Designing a minibinder against GLE1

A phenylalanine on one strand of the target, a Neisseria protein annotated as nuclear export factor GLE1, meets side chains from two helices of the 65-residue starting binder.

Target sequence: MKIKVLFSALALSALMMDAQAHVTIRNYANGVDSIAGKSDHFRLNVPTNRGKAVTKVKMVVAEGVKLLFVHPMHGWTYTTEKNAEGNIVSITYTGRMEAGEFTAFPFIALNPKGDVSVKYKAYVTYEDGVVVPFDGSEEAKGYQPTIHLR

Starting binder: MTEEEKKAYMERYFQAFARYLAENGDLDLEDKRTAIQHLIFFFAQELPDYEAELEARIEELLAKQ

Modelled complex:
């Protein structure tokens, strides 16, 4: 029991840090999986951790994914970038999320066919102008929002 | 939010759904209905008193599909 409780506490702490410290993408059931070739409902989960407000959130759509719908967020405006085919390749929300708050940005995306992982990127801009990446880079400590297709 | 702001927010939400339907006519209608129901649930967390009005407008739009 004590060893199991210690494992559970350590695992919960790691999960809470990941959910609290990092930008993630989760499906509606709060999982990280989806079905290849089908559309699904996701959330871009954005914590604040620097004691400063967030003023901008950018999501880069994963390769092979088609972004179908973005939630109009009260208090936020957004712009998009599109490729030559007219598909959205990124969305940038501008608004304000106070220090200590958490915002989820819902969207619908069509997954590519194939049993692959799709890797988004995110960039969080704070009120002091600092940008924190979640793009799989060394600066991001390898963190990157990822959905596993089955 | 003022009443004017709430109505403007609901209108933005409705226009987003209308665009989604117009741009994705080749997707399965029942999959679209399921996704829209989830998003209406999210909308209702912000403006619960307007959920029925938004849902009615969306259902009317879907009936034209």
């Amino acid at each position: 029991m004590k060893i199991k409780v210690l494992f559970s506490a350590l695992a919960l702490s790691a999960l809470m840090m990941d959910a609290q410290a990092h930008v993630t993408i989760r499906n509606y059931a709060n999982g990280v999986d989806s079905i290849a070739g089908k559309s699904d409902h996701f959330r871009l989960n954005v914590p604040t951790n620097r004691g400063k407000a967030v003023t901008k959130v950018k999501m880069v759509v994963a390769e092979g994914v088609k972004l179908l719908f973005v939630h109009p967020m009260h208090g936020w405006t957004y712009t998009t970038e599109k490729n030559a085919e007219g598909n959205i390749v990124s969305i940038t929300y501008t608004g304000r999320m106070e220090a200590g708050e958490f915002t989820a940005f819902p969207f619908i995306a069509l997954n590519p066919k194939g049993d692959v992982s799709v890797k988004y990127k995110a960039y969080v801009t704070y009120e002091d102008g600092v940008v924190v990446p979640f793009d799989g880079s060394e600066e991001a400590k390898g963190y990157q929002p990822t959905i596993h297709l089955r | 939010m003022t009443e004017e702001e709430k109505k403007a927010y609901m209108e933005r939400y409705f226009q987003a759904f209308a665009r989604y339907l117009a741009e994705n006519g080749d997707l399965d209608l029942e999959d679209k209905r399921t996704a829209i129901q989830h998003l209406i649930f999210f909308f209702a967390q912000e403006l619960p008193d307007y959920e029925a009005e938004l849902e009615a407008r969306i259902e009317e739009l879907l009936a034209k599909q």

That phenylalanine is F69, and the binder surrounds it with A16 and Y20 from helix 1 and L39 from helix 2. Helix 1 also lies against the target loop running from H71 to H74, while helix 2 reaches the target's hydrophobic I108 and more polar Y28 and H41. All structures and binding outcomes here are computational estimates, and none has been measured. Substitutions always refer to the binder.

1. A16P+F17M changes neighbours in helix 1, where A16 rests on target F69 and F17 only grazes it. Against the starting design, this mutant is predicted to bind more weakly, so it is dropped. It has no reliable bound structure. Proline lacks the backbone NH that a helix needs and may distort this one, though F17M could contribute.

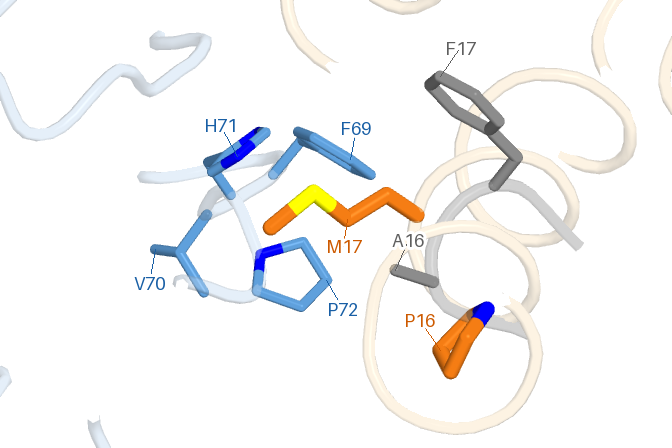
A16P+F17M is overlaid on the earlier pose, with old side chains gray, new ones orange, and target F69, V70, H71 and P72 blue. Throughout, dashed lines are the polar contacts of just the one model drawn; only those that persist from model to model count as bonds in the text.

2. Y9H+D31N alters both helices. Binder Y9 lies against target P72 and H74 and hydrogen-bonds to the P72 backbone, while D31 forms a salt bridge with target K38. For predicted binding, the pair makes the binder inferior to the starting design, which stays. The mutant's placement is uncertain, but a shorter ring and a lost charge could each weaken an attachment.

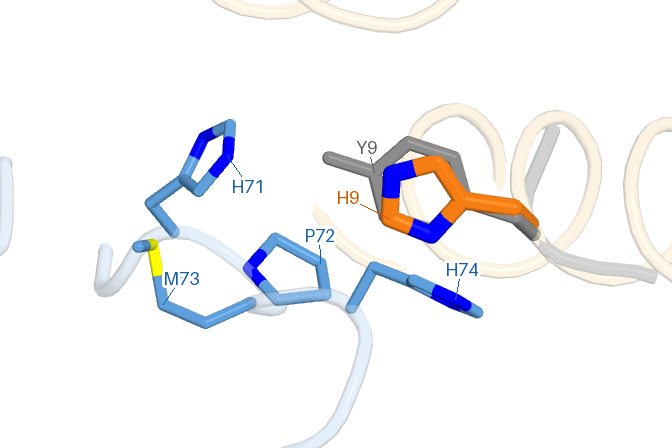
Y9H is overlaid on the earlier pose beside target H71, P72, M73 and H74.

3. H38W+F42D changes helix 2, where H38 touches target Y28 and H41, and F42 touches target H71 and P106. The binder bearing both outperforms the starting design in the predictions and is carried forward. W38 covers target D40, H41 and I108, and D42 hydrogen-bonds to target Y28 and H41. Binder R12 also gains bonds to the backbone of target M73 and W76. Aspartate plausibly suits these polar partners, but neither substitution can take sole credit.

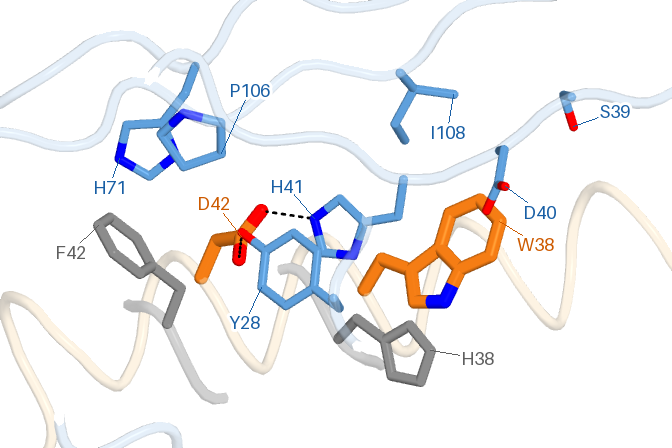
H38W+F42D is shown with target Y28, D40, H41, H71, P106 and I108.

4. D31L+F41V replaces D31, now just brushing target S39, and F41, which has come to rest on target Y28. The pair is a predicted loss for binding and is discarded. No dependable pose emerges. Valine may be too short to reach Y28, and leucine may be poorly suited to a polar edge.

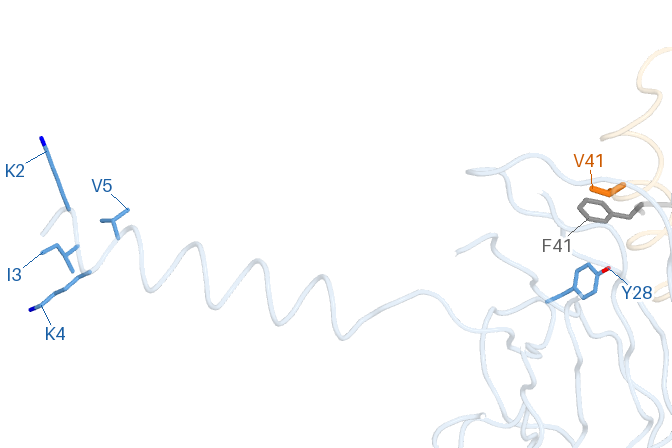
F41V is shown with target Y28 and the stretch from K2 to V5.

5. N24D+E46G alters the loop residue N24, in marginal contact with target K66 and L68, and E46 in helix 2, which touches and hydrogen-bonds to target H71. If both are applied, binding is expected to fall sharply, so neither is kept. The bound arrangement is unresolved. Glycine removes the side chain that bonds to H71 and tends to loosen helices, although the new charge at 24 may matter too.

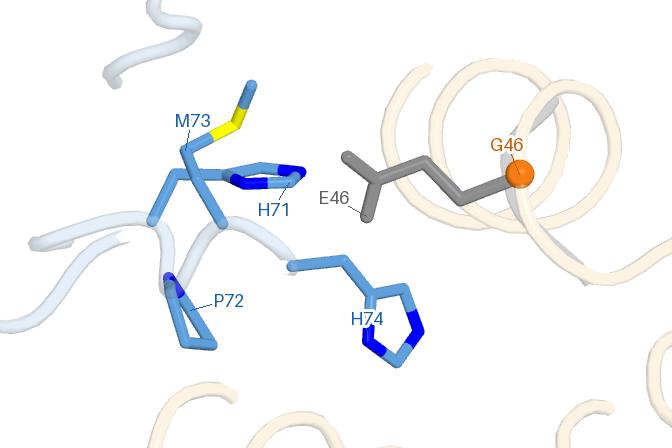
E46G is shown beside target H71, P72, M73 and H74.

6. W38Q+E51R replaces the tryptophan covering target D40, H41 and I108, along with a helix 3 glutamate that has no lasting target contact. Compared with the best design so far, the mutant is modelled as binding more weakly and is set aside. Q38 touches target Y28 and hydrogen-bonds to H41. Binder D42 gains a salt bridge to target R43, while R12 loses its bond to target M73. These mixed changes do not identify the cause.

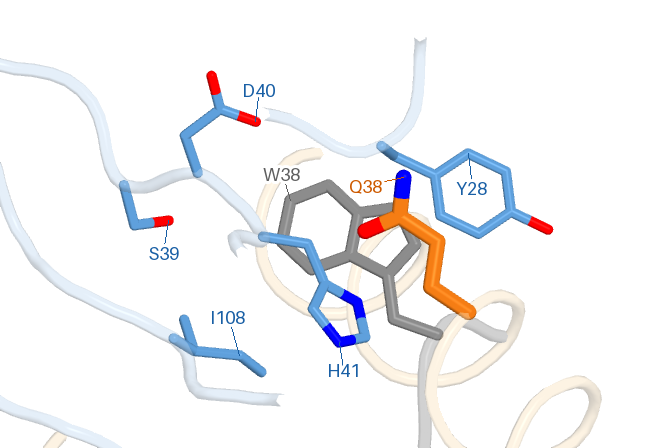
W38Q is shown among target Y28, S39, D40, H41 and I108.

7. D42I+F43Q changes the aspartate bonded to target Y28 and H41, and a phenylalanine that skims target H71. In terms of predicted binding, this makes the binder far inferior to the best design so far, and it is dropped. The mutant cannot be placed with confidence. Isoleucine's side chain cannot hydrogen-bond, a likely cost, and losing F43 may disturb the binder's own packing.

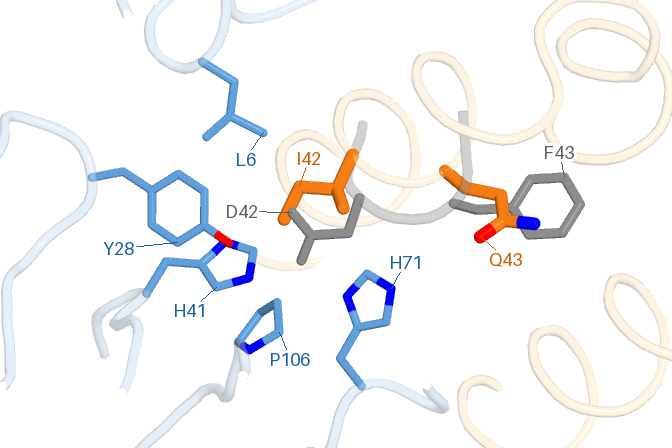
D42I+F43Q is shown with target Y28, H41, H71 and P106.

8. Y13K+A16E changes two helix 1 residues that lie against target F69 and P72, with Y13 also hydrogen-bonding to target H71. The binder bearing them is computed to underperform the best design so far by a wide margin and is discarded. No trustworthy pose results. Burying charges against a phenylalanine and a proline would probably be costly.

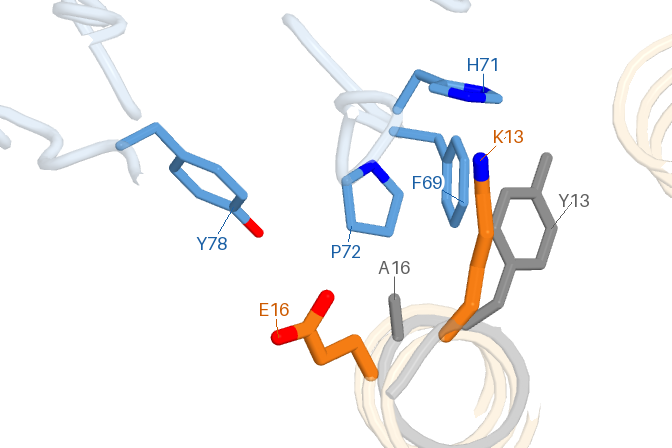
Y13K+A16E is overlaid on the earlier pose near target F69, H71, P72 and Y78.

9. A35I enlarges a helix 2 alanine that scarcely reaches target I108. It is a predicted gain for binding and is kept. I35 now sits against I108, suggesting that the extra hydrocarbon fills a gap. Elsewhere, binder E23 gains a salt bridge to target K82, and N24 a hydrogen bond to target K66.

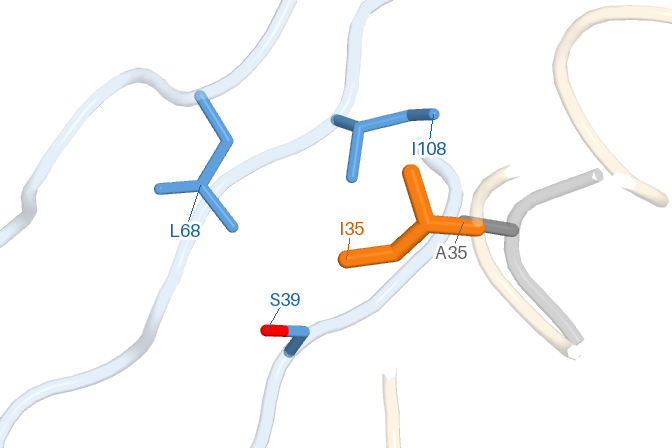
A35I is shown with target S39, L68 and I108.

10. Y20F removes the hydroxyl from a helix 1 ring lying on target L68 and F69. With this substitution, binding is expected to go up, and F20 is carried forward. The ring keeps the same partners, although binder N24 loses its bond to target K66. No new contact explains the gain, but a hydrophobic patch may prefer a ring with no hydroxyl to strip of water.

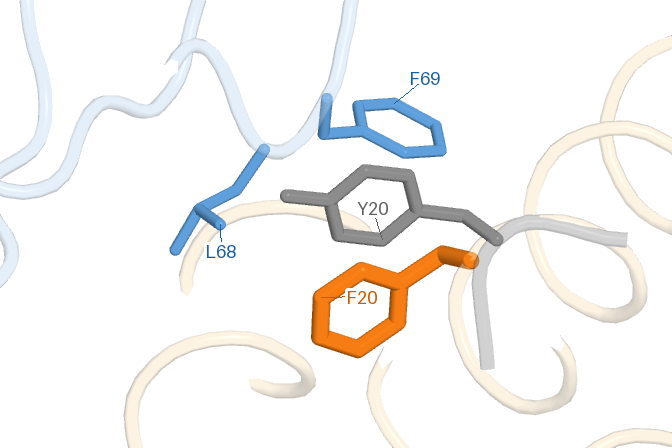
Y20F is shown against target L68 and F69, with the old binder overlaid on the new pose.

11. D31E+L39A lengthens an acid that lightly touches target K38 and trims a leucine resting on target F69 and I108. Against the best design so far, the mutant is predicted to bind more tightly and takes its place. E31 hydrogen-bonds to target S39, A39 still meets F69, and binder F17 settles onto that ring too, while some contacts of binder Y9 and D42 shift. Longer reach at 31, less crowding at 39, or both could be responsible.

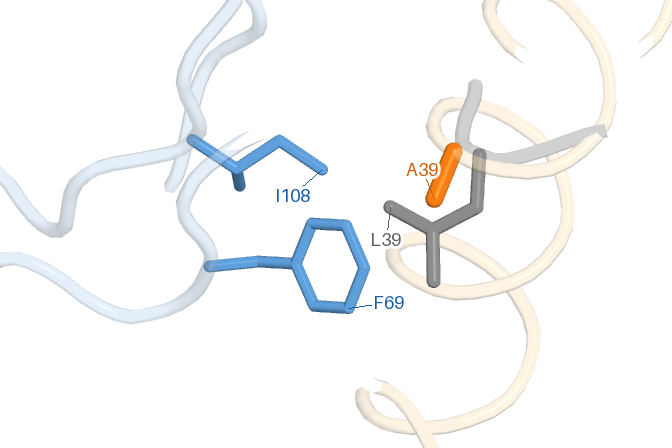
L39A is shown beside target F69 and I108.

12. A16Y+W38Q replaces the alanine against target F69 and P72, and the tryptophan spanning target S39, D40, H41 and I108. For modelled binding, the pair leaves the binder far inferior to the best design so far and is dropped. Y16 adds a bond to the backbone of target V70, but Q38 retains only H41, and binder R12 loses its hold on target P72, M73 and W76. The bulky tyrosine may displace helix 1, though this mutant cannot separate the two effects.

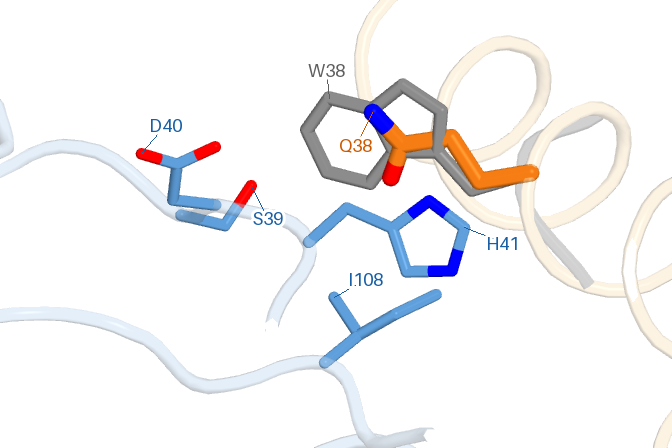
W38Q is shown with target S39, D40, H41 and I108.

13. Y9S+I35L changes the tyrosine against target P72 and H74, and the isoleucine on target I108. The binder bearing both is predicted to greatly underperform the best design so far and is discarded. L35 still reaches I108 and adds target S39, whereas S9 only grazes H74, and binder R12 loses its bonds to the target backbone. A weakened grip on the loop seems the likelier cause.

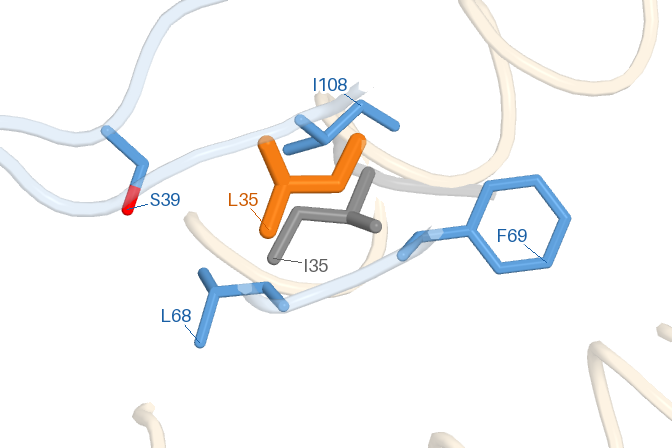
I35L is shown with target S39, L68, F69 and I108.

14. Y9K changes only that tyrosine, which also hydrogen-bonds to the backbone of target P72. It is a large predicted loss for binding, so Y9 stays. Lysine preserves the bond and the contact with target H74, but neither it nor binder A16 now nestles against P72. The hydrogen bond alone appears insufficient, and the loop may favor a rigid, uncharged ring.

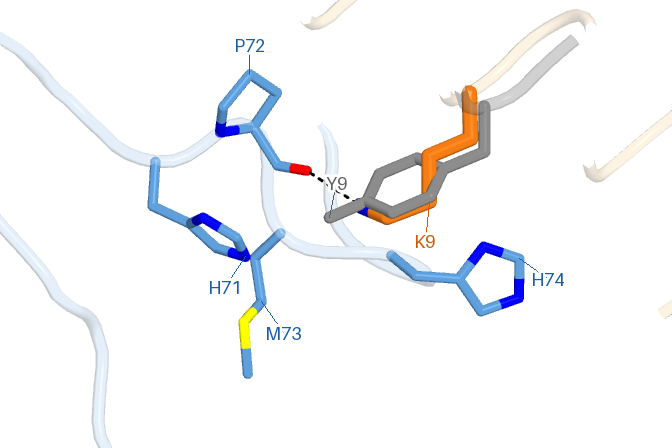
Y9K is shown beside target H71, P72, M73 and H74.

15. I35V shortens the side chain on target I108 by one carbon. If it is applied, binding is expected to stay about flat, and I35 is retained. Valine still touches I108, while binder Y9 gains a bond to target H71 and binder L27 meets target L68. A smaller branched side chain seems to be enough here.

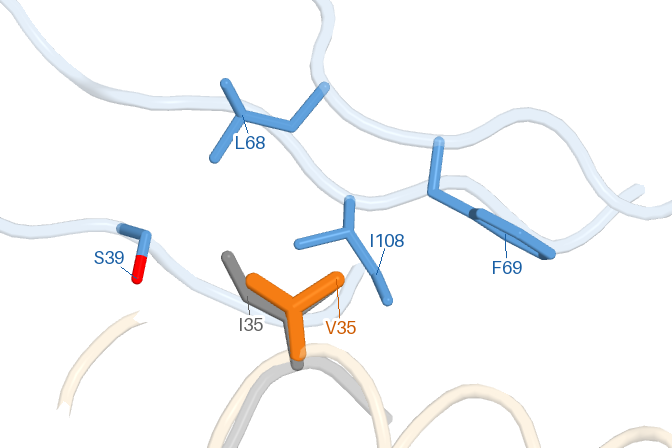
I35V is shown with target S39, L68, F69 and I108.

16. G25P+I36K changes a loop glycine and a helix 2 isoleucine, neither in regular contact with the target. Compared with the best design so far, the mutant is predicted to bind more tightly, and both substitutions are kept. The contacts do not explain this: none is gained, and binder Y9 loses its close packing with target P72. Proline might stiffen the loop, or lysine might better suit the binder's surface.

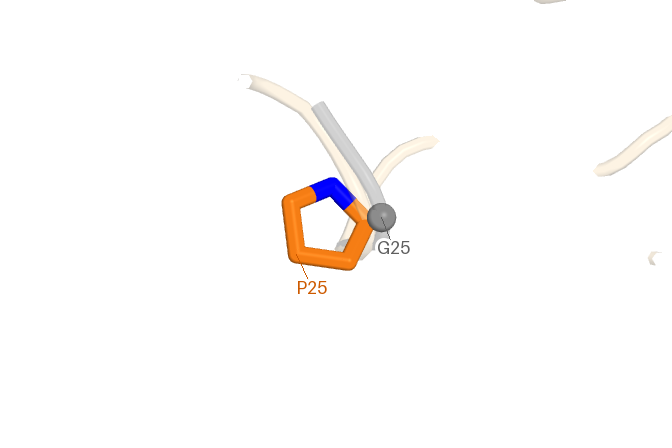
G25P is shown with no target residue close enough to draw.

17. I35F puts an aromatic ring in place of the isoleucine on target I108. In terms of predicted binding, it leaves the binder about on par with the best design so far, and I35 stays. F35 spreads over target S39, L68 and I108, but binder E31 loses its bond to S39 and binder A16 leaves target F69. The gains and losses may cancel.

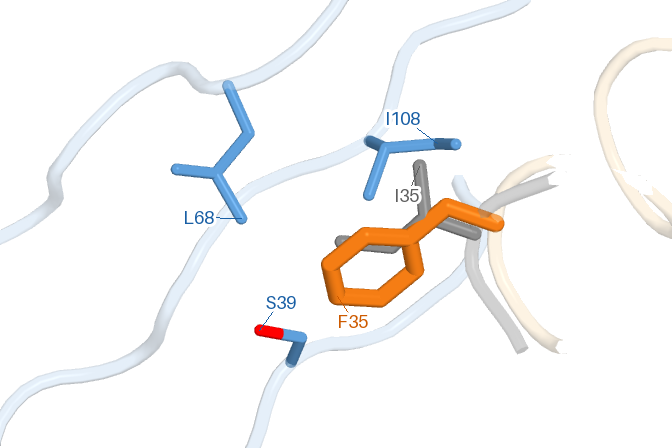
I35F is shown with target S39, L68 and I108.

18. W38Q, now alone, replaces the tryptophan over target S39, D40, H41 and I108. The binder bearing it is predicted to perform much like the best design so far, and W38 is retained. Glutamine keeps H41 and I108, which apparently suffices. This points toward E51R in mutant 6 and A16Y in mutant 12, or their combination with Q38, although those mutants had different backgrounds.

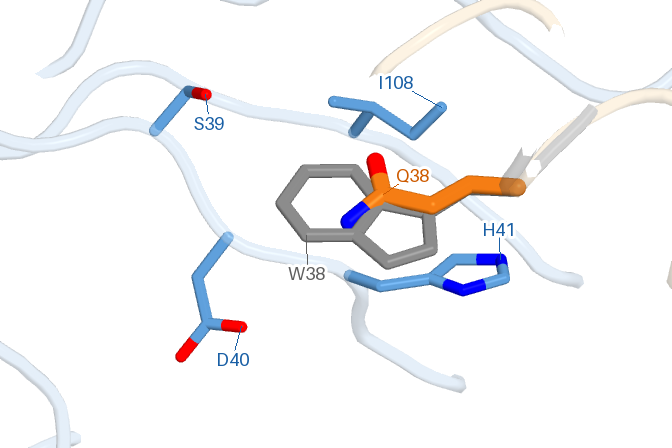
W38Q is shown beside target S39, D40, H41 and I108.

The best design overall is mutant 16, which carries Y20F+G25P+D31E+A35I+I36K+H38W+L39A+F42D. It has a confidently modelled interface and is predicted to bind far better than the start.

Final binder: MTEEEKKAYMERYFQAFARFLAENPDLDLEEKRTIKQWAIFDFAQELPDYEAELEARIEELLAKQ

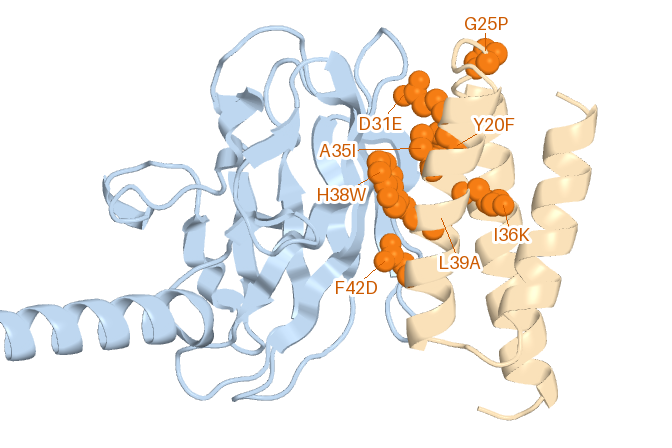
The final complex shows the target in pale blue and the binder in pale orange, with side chains that differ from the start as orange spheres.

The predictions favor a hydrophobic centre over target L68, F69 and I108. The binder supplies rings at 13, 17 and 20, with small alanines at 16 and 39. Single substitutions give the clearest evidence: phenylalanine beats tyrosine at 20, and isoleucine beats alanine at 35, where valine and phenylalanine do about as well as isoleucine.

Around that centre, they favor side chains that can hydrogen-bond. Binder Y9, R12, Y13 and E46 hold the target loop from H71 to W76, with tyrosine strongly preferred over lysine at 9. Binder D42 pairs with target Y28 and H41, and E31 with target S39, though each acid arrives alongside another substitution. Position 38 accepts either tryptophan or glutamine in the final design.

The predictions argue against giving up the ring at 9. With less certainty, because the substitutions come in pairs, they also disfavor proline or bulk at 16, charges facing target F69 and P72, and loss of the acidic side chains at 42 and 46.